The target here is the sulfur transfer protein involved in thiamine biosynthesis from Methanolobus, a small protein (possibly one domain of it) that carries sulfur for making vitamin B1. None of what follows rests on measured binding: every structure, contact and effect is computed.

The target sequence: MNVILPNGDIQELAMGPLTVVELLQHLGISLGEVLVSKNKCIIPEDSILENGDNVRIMQVIFGG

The site combines strand residues (Ile4, Gly8, Leu35, Ser37, Arg56, Met58, Gln59) with loops, chiefly Asn39 to Pro44 and Val60 to Phe62. It is largely greasy, with two positive side chains, Lys40 and Arg56, standing out. The binder is an antibody Fv, so I'll use HC and LC for its chains. Numbering simply runs along each chain and isn't Kabat.

The starting binder: VH: EVKLEESGAELVRPGASVTLSCAASGYTFTDYPIHWVKQPPVGGLEWIGTLDPKYGLAAYNQNFKGRATLTADKSSSTAYMELRSLTSEDSAVYYCTRGNYDKDTGRSGDGMEYWGQGTSVTVSS VL: DIQMTQSPSSLSASLGGKVTITCQSSQDISNELGWYQHKPGKGPRLLIHYASRLAPDIPSRFSGSGSGRDYSFSISNLEPEDTATYYCLQDLSVLWTFGAGTKLELK

Here is the predicted structure of the unmutated complex.
């Protein structure tokens, strides 16, 4: 899968199937600090990611 | 036929809030994200944010953080954008739009084929 | 975030001629780029998606090319109705960036 990190870097990972939570744990990213998209759709933490998916991890800015 | 019908023009005072609507028809509302775009009177198009109506999750442009809220009502197939703390810089036409991609895979490269007609917002003292 | 540099900001061209507009992204966007036409009083119109694919009902005199970070858009056989502002849009994910736009005027 192709993963765009919060800083904009792109990583190609041969991982899947796994959950969003499992991907974030692998990358060392806190679940509560990000939103994740799969193939341009924003998805919840229990969603399944597969090899070949396009994934973006977006920094969440709290404060309203 | 896919249609996005936006709410009517708004005239508001600085510091107020406005809520714009985008009523969707001709497709299954929860299958596609809704995107919001600003067209100021001077300057180019600017992305505001994206709402996934299936999960009620939204992502926002930093320029609008804390001032924009995207929501949806599944029962009426309507997306909403609330824009708060308005200034004259928020005077613009606001569009909602939907992509034409495979809903099951979200396949890349399908572009935004469907646009609302735009809602004019004028913020004046 | 991904920045899009669109050139030129404006141009004039003759009927029947050809123009080319470019967009450069700050990172590889893997052809996740569309080209849009915008006329006053109307919503944007999709012309090209996935860098080079013609949208439904768009004449073949519109074309797109490029890959990676460098993308081009061309209009051949220019017609009076092509007077508009043109935008590139990167949509690699849900975080979009428009180019600044190119205003095209026909003589």

"The template" below means the best design so far. Each variant is built on it and compared with it.

### Variant 1: HC Tyr55 to glycine

The change is tyrosine 55 to glycine in CDR-H2. In the template, this tyrosine lies against target Pro44.

Honestly, the glycine mutant looks like a step backward in the predictions, so the template keeps its tyrosine. The model can't place the glycine version confidently, so there are no new contacts to read. A likely reason is that glycine has no side chain to replace the aromatic surface that covered the proline.

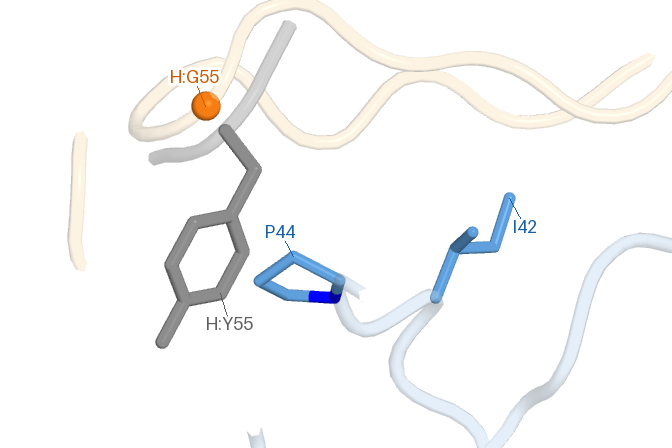
Close-up of HC tyrosine 55 to glycine, the variant laid onto the earlier design's pose, with the old side chain in gray, any new one in orange, and target Ile42 and Pro44 in blue. Each close-up shows one of several predicted models, with close polar atoms joined by dashes; only those that persist from model to model count as bonds in the text.

### Variant 2: LC Arg53 to lysine with LC Val94 to isoleucine

Two changes arrive together: arginine 53 to lysine in CDR-L2 and valine 94 to isoleucine in CDR-L3. Arg53 has no steady contact with the target. Val94 sits against Ser37, Lys40, Ile42 and Met58.

Should the binder carry both, its predicted affinity for the target will hold steady, and the template is unchanged. Ile94 keeps Ile42 and Met58 but gives up Ser37 and Lys40. Elsewhere, HC Asp52 now meets Ile42 and HC Tyr55 meets Ile43, while LC Ser93 loses its hydrogen bond to Arg56. Gains and losses may roughly cancel, since both changes preserve the character of the side chain.

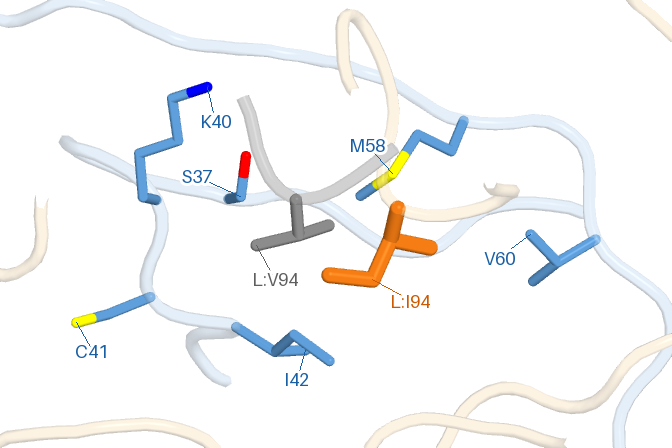
Close-up of LC valine 94 to isoleucine, with target Ser37, Lys40, Cys41, Ile42, Met58 and Val60 drawn.

### Variant 3: HC Gly99 to phenylalanine with LC Asp91 to isoleucine

Glycine 99 to phenylalanine falls in CDR-H3, and aspartate 91 to isoleucine in CDR-L3. Gly99 has no steady target contact. Asp91 has two links to Lys40: a salt bridge and a hydrogen bond from its own backbone.

One would expect this variant to bind the target more tightly than the running best, so both changes go into the template. The contacts don't make the reason obvious. Phe99 still has no steady target contact, and Ile91 only grazes Lys40. Around them, HC Tyr101 settles against Lys40, HC Asp52 against Ile42, and the backbone of HC Asp104 bonds to Asn39. Meanwhile LC Leu92 leaves Ile4 and LC Ser93 leaves Arg56. Since the two changes came as a pair, neither can claim the credit.

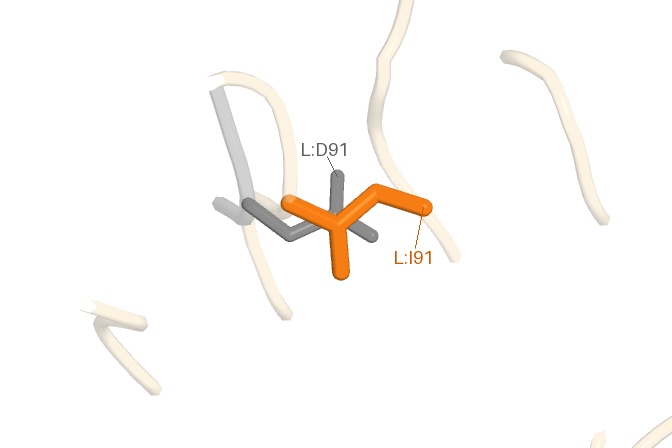
Close-up of LC aspartate 91 to isoleucine, the old binder laid onto the new pose, with no target residue close enough to be drawn.

### Variant 4: HC Pro33 to threonine

The change is proline 33 to threonine in CDR-H1. In the current template, Pro33 makes only slight contact with Lys40.

For the threonine variant, the predicted strength of binding shrinks sharply, and the proline stays. No trustworthy placement comes out of the model, so the new contacts are unknown. Such a light touch doesn't account for so large a drop. Proline is more rigid than threonine, and loop shape may matter here, but that is a guess.

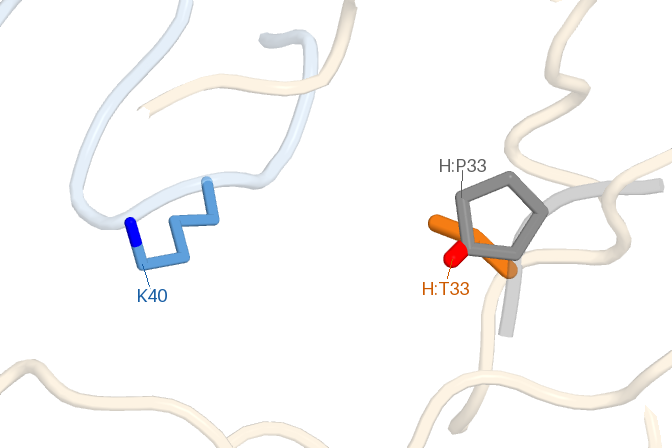
Close-up of HC proline 33 to threonine, with target Lys40 drawn.

### Variant 5: LC Glu32 to lysine

Here glutamate 32 in CDR-L1 becomes lysine. The glutamate forms a salt bridge with target Lys40.

Glutamate 32 to lysine is predicted to be a heavy loss for binding, and the template keeps the acid. The model has no reliable pose for the variant. The chemistry is easy to follow, though: the change removes a negative partner and puts a positive charge near a positive lysine, so attraction probably becomes repulsion.

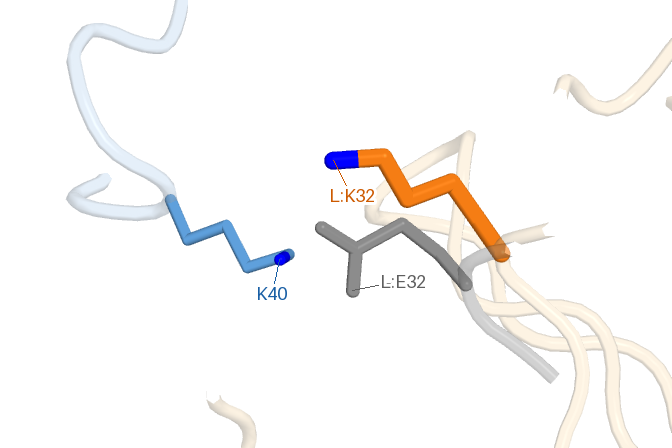
Close-up of LC glutamate 32 to lysine, the variant laid onto the earlier design's pose, with target Lys40 drawn.

### Variant 6: HC Leu57 to phenylalanine

The change is leucine 57 to phenylalanine in CDR-H2. Leu57 nestles against Ile42, Ile43 and Pro44, a greasy stretch of target loop.

Binding to the target is what is examined for this variant, and the predicted result is a loss relative to the running best, so leucine remains. Oddly, Phe57 keeps all three contacts and adds Leu35, and LC Ser93 picks up Arg56. The one listed loss is HC Gln62 against Ile61. The contact list therefore doesn't explain the result; the larger ring may simply fit less comfortably.

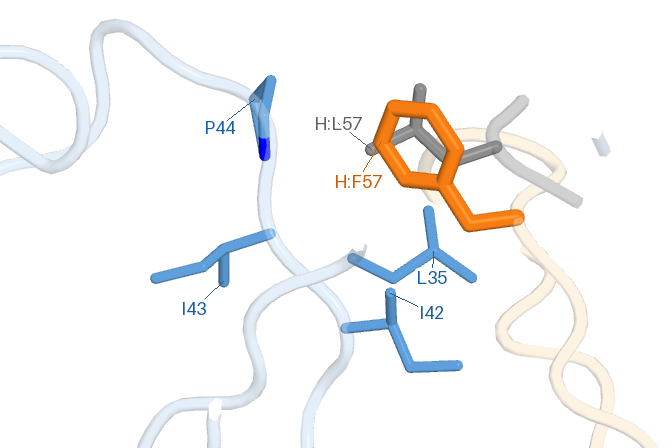
Close-up of HC leucine 57 to phenylalanine, with target Leu35, Ile42, Ile43 and Pro44 drawn.

### Variant 7: HC Leu57 to tryptophan

Same position, different side chain: leucine 57 to tryptophan. The template's leucine still covers Ile42, Ile43 and Pro44.

Honestly, the tryptophan mutant looks like a big step backward by prediction, and leucine is kept again. This time the model offers no dependable pose. Tryptophan is bulkier still than phenylalanine, so limited room at this spot is a reasonable inference.

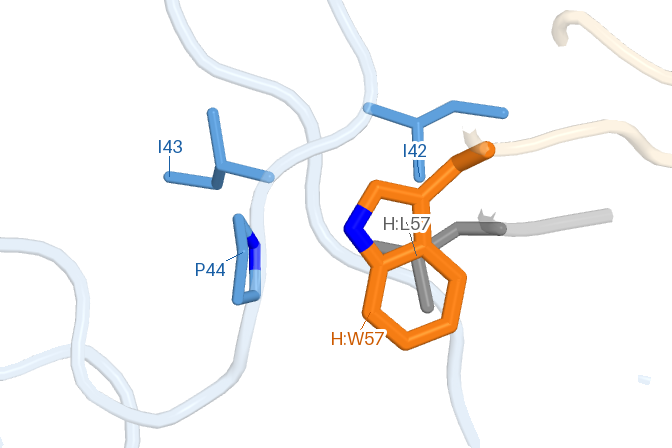
Close-up of HC leucine 57 to tryptophan, with target Ile42, Ile43 and Pro44 drawn.

### Variant 8: HC Thr105 to glycine with LC Leu95 to isoleucine

Threonine 105 to glycine is in CDR-H3, and leucine 95 to isoleucine is in CDR-L3. Thr105 lightly touches Asn39, while Leu95 sits against Met58.

Should the binder carry this pair, its affinity for the target is predicted to fall, and neither change is kept. Gly105 has no steady contact, and Ile95 only skims Met58. HC Asp52 loses Ile42 altogether, including a side-chain hydrogen bond to that residue's backbone, and HC Asp104 loses its backbone bond to Asn39. New contacts from HC Pro33 to Cys41, and from HC Phe99 and the LC Ile91 backbone to Lys40, don't seem to make up for it. Which change does the harm can't be told.

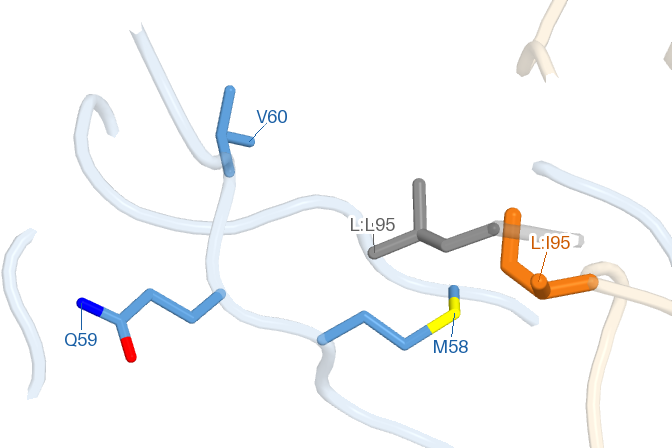
Close-up of LC leucine 95 to isoleucine, with target Met58, Gln59 and Val60 drawn.

### Variant 9: HC Ala58 to serine

This is alanine 58 to serine in CDR-H2, a small residue that lightly touches Leu35 and Ile42.

One would expect the serine variant to bind the target just as tightly as the running best, and the template stays as it is. Ser58 makes the same light contacts. LC Gln27 gains a hydrogen bond to Arg56 and LC Ser93 rests on that arginine, while HC Asp52 moves off Ile42. The two side chains are close in size, which probably explains the small effect.

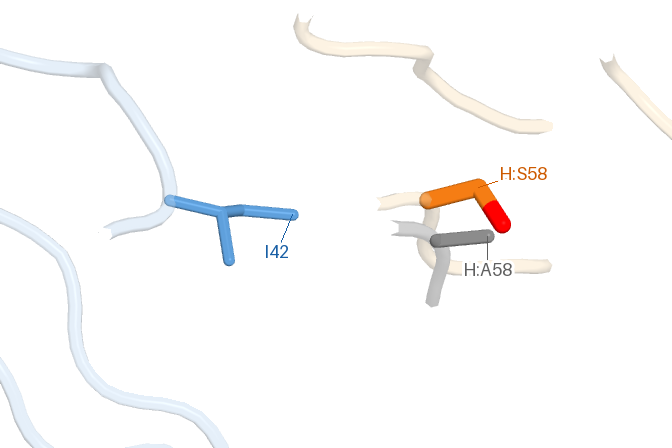
Close-up of HC alanine 58 to serine, with target Ile42 drawn.

### Variant 10: HC Ser108 to alanine

The change is serine 108 to alanine in CDR-H3. The serine has a faint contact with Lys40.

For the alanine variant, the predicted strength of binding persists, and the template isn't replaced. Ala108 has no steady target contact, while LC Gln27 gains a hydrogen bond to Arg56. The serine's hydroxyl apparently contributes little.

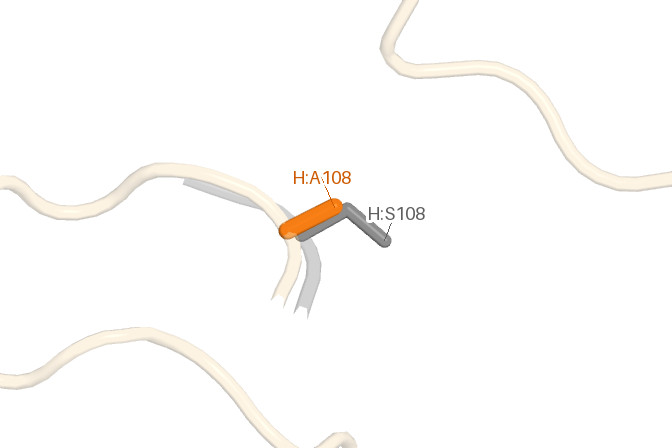
Close-up of HC serine 108 to alanine, with no target residue close enough to be drawn.

### Variant 11: HC Ser108 to arginine

Now the same serine 108, still just brushing Lys40, becomes arginine.

Serine 108 to arginine is predicted to be a severe loss for binding, so serine stays. The model doesn't settle on a believable pose. Arginine is long and positively charged, and the nearby target residue is a lysine, so crowding, charge repulsion or both could be at work.

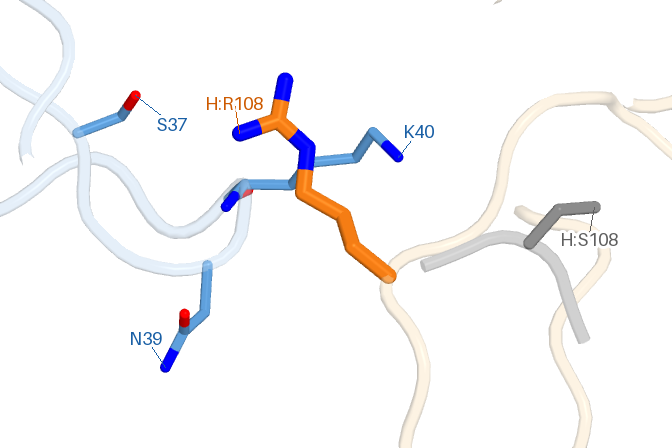
Close-up of HC serine 108 to arginine, the variant laid onto the earlier design's pose, with target Ser37, Asn39 and Lys40 drawn.

### Variant 12: LC Ile91 to arginine

Back in CDR-L3, isoleucine 91, which came in with variant 3, becomes arginine. The isoleucine only grazes Lys40.

Binding to the target is what is examined for this variant, and the prediction is a loss relative to the running best; isoleucine is retained. Arg91 does gain a backbone hydrogen bond to Lys40. The HC Thr105 backbone bonds to Asn54, LC Ser93 bonds to Arg56, and LC Leu92 trades Arg56 for Ile4. Despite those gains, a positive side chain beside Lys40 is probably unwelcome.

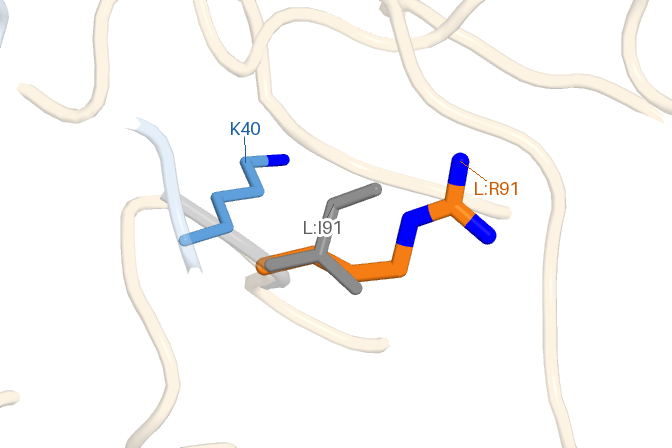
Close-up of LC isoleucine 91 to arginine, the old binder laid onto the new pose, with target Lys40 drawn.

### Variant 13: LC Leu92 to tyrosine

One residue along in CDR-L3, leucine 92 becomes tyrosine. The leucine lies against Arg56.

Honestly, the tyrosine mutant looks like an improvement in the predictions, and it becomes part of the template. Tyr92 keeps Arg56, adds Ile4, and forms a backbone hydrogen bond to Arg56. LC Ser93 also returns to that arginine, though HC Asp52 drops its packing on Ile42. An aromatic ring can sit favorably beside a positive charge, which may be part of the benefit.

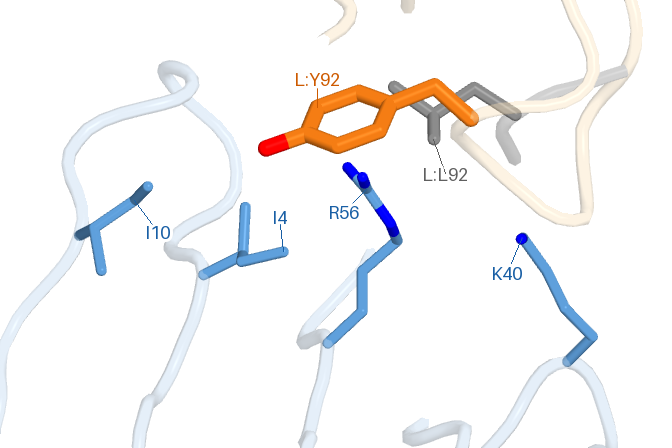
Close-up of LC leucine 92 to tyrosine, with target Ile4, Ile10, Lys40 and Arg56 drawn.

### Variant 14: HC Thr50 to asparagine with HC Leu57 to asparagine

Both changes are in CDR-H2: threonine 50 to asparagine and leucine 57 to asparagine. Thr50 lightly touches Ile42, and Leu57 covers Ile42, Ile43 and Pro44.

Should the binder carry both, its affinity for the target is predicted to fall steeply, and the template keeps its threonine and leucine. No confident placement is available for either asparagine. Swapping leucine for a polar side chain against a greasy loop is a plausible cause, but the pair was never split, so Thr50 may matter too.

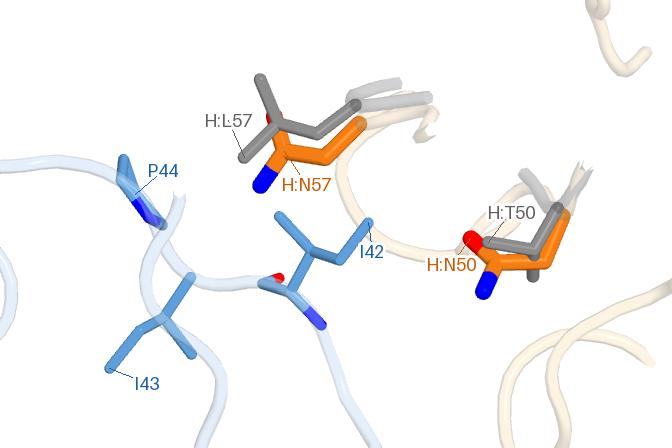
Close-up of HC leucine 57 to asparagine and HC threonine 50 to asparagine, the variant laid onto the earlier design's pose, with target Ile42, Ile43 and Pro44 drawn.

### Variant 15: LC Val94 to leucine

Valine 94 in CDR-L3 becomes leucine. The valine packs against Lys40, Ile42 and Met58.

One would expect the leucine variant to bind the target more tightly than the running best, and the change is carried forward. Leu94 keeps Lys40 and Ile42 but lets go of Met58. HC Asp52 regains Ile42, HC Tyr55 reaches Cys41, and the LC Ile91 backbone bonds to Lys40, while LC Tyr92 leaves Ile4. Leucine's extra greasy bulk may help, although its own contact list is shorter.

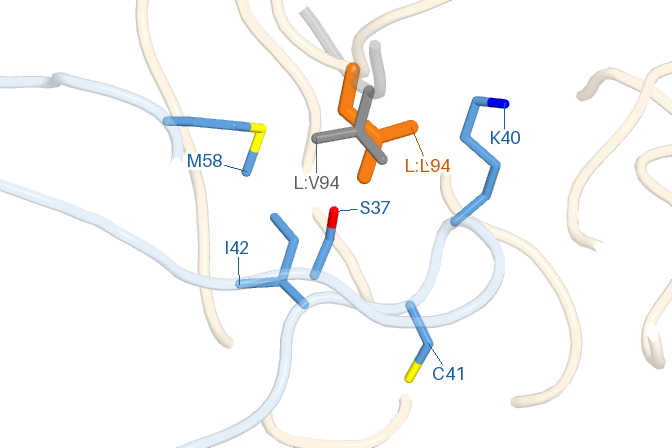
Close-up of LC valine 94 to leucine, with target Ser37, Lys40, Cys41, Ile42 and Met58 drawn.

### Where it ends up

The best design is this last one, with four changes from the start: HC Gly99 to phenylalanine, LC Asp91 to isoleucine, LC Leu92 to tyrosine and LC Val94 to leucine. It is predicted to bind far better than the starting binder, with moderate confidence in the modelled interface.

The final binder: VH: EVKLEESGAELVRPGASVTLSCAASGYTFTDYPIHWVKQPPVGGLEWIGTLDPKYGLAAYNQNFKGRATLTADKSSSTAYMELRSLTSEDSAVYYCTRFNYDKDTGRSGDGMEYWGQGTSVTVSS VL: DIQMTQSPSSLSASLGGKVTITCQSSQDISNELGWYQHKPGKGPRLLIHYASRLAPDIPSRFSGSGSGRDYSFSISNLEPEDTATYYCLQIYSLLWTFGAGTKLELK

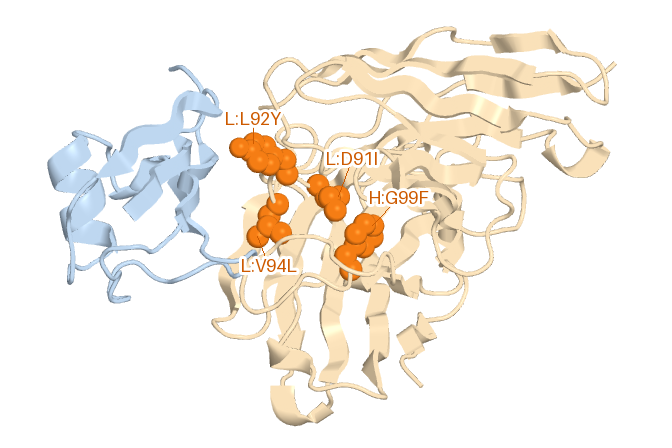
The whole final complex, with the target in pale blue, the binder in pale orange, and the side chains that differ from the start shown as orange spheres.

### What this target wants from a binder

The predictions favor a greasy, well-fitted CDR-H2 over the target's Ile42 to Pro44 loop. HC position 57 wants leucine: phenylalanine costs binding, tryptophan costs much more, and asparagine fares very badly, though only alongside the Thr50 change. HC position 55 wants its tyrosine rather than glycine. HC Ala58 tolerates serine.

Around Lys40, mind the charge. LC position 32 wants its glutamate, and lysine there is predicted to be very damaging. Arginine also does poorly at HC 108, where alanine is harmless, and at LC 91, where isoleucine is preferred. Isoleucine replaced an aspartate there in a favorable pair with HC Phe99, so an acid facing Lys40 isn't automatically best, but how much each partner contributes is open.

Along CDR-L3, tyrosine suits LC 92, beside Arg56, and leucine suits LC 94. Isoleucine at 94 was roughly neutral, tested in the earlier template with a lysine at LC 53, so shape may count as well as size. Keep LC Leu95 and HC Thr105 unless they can be tested separately, because changing both together hurts. Leave HC Pro33 alone too: threonine there is predicted to be very costly, for reasons the contacts don't show.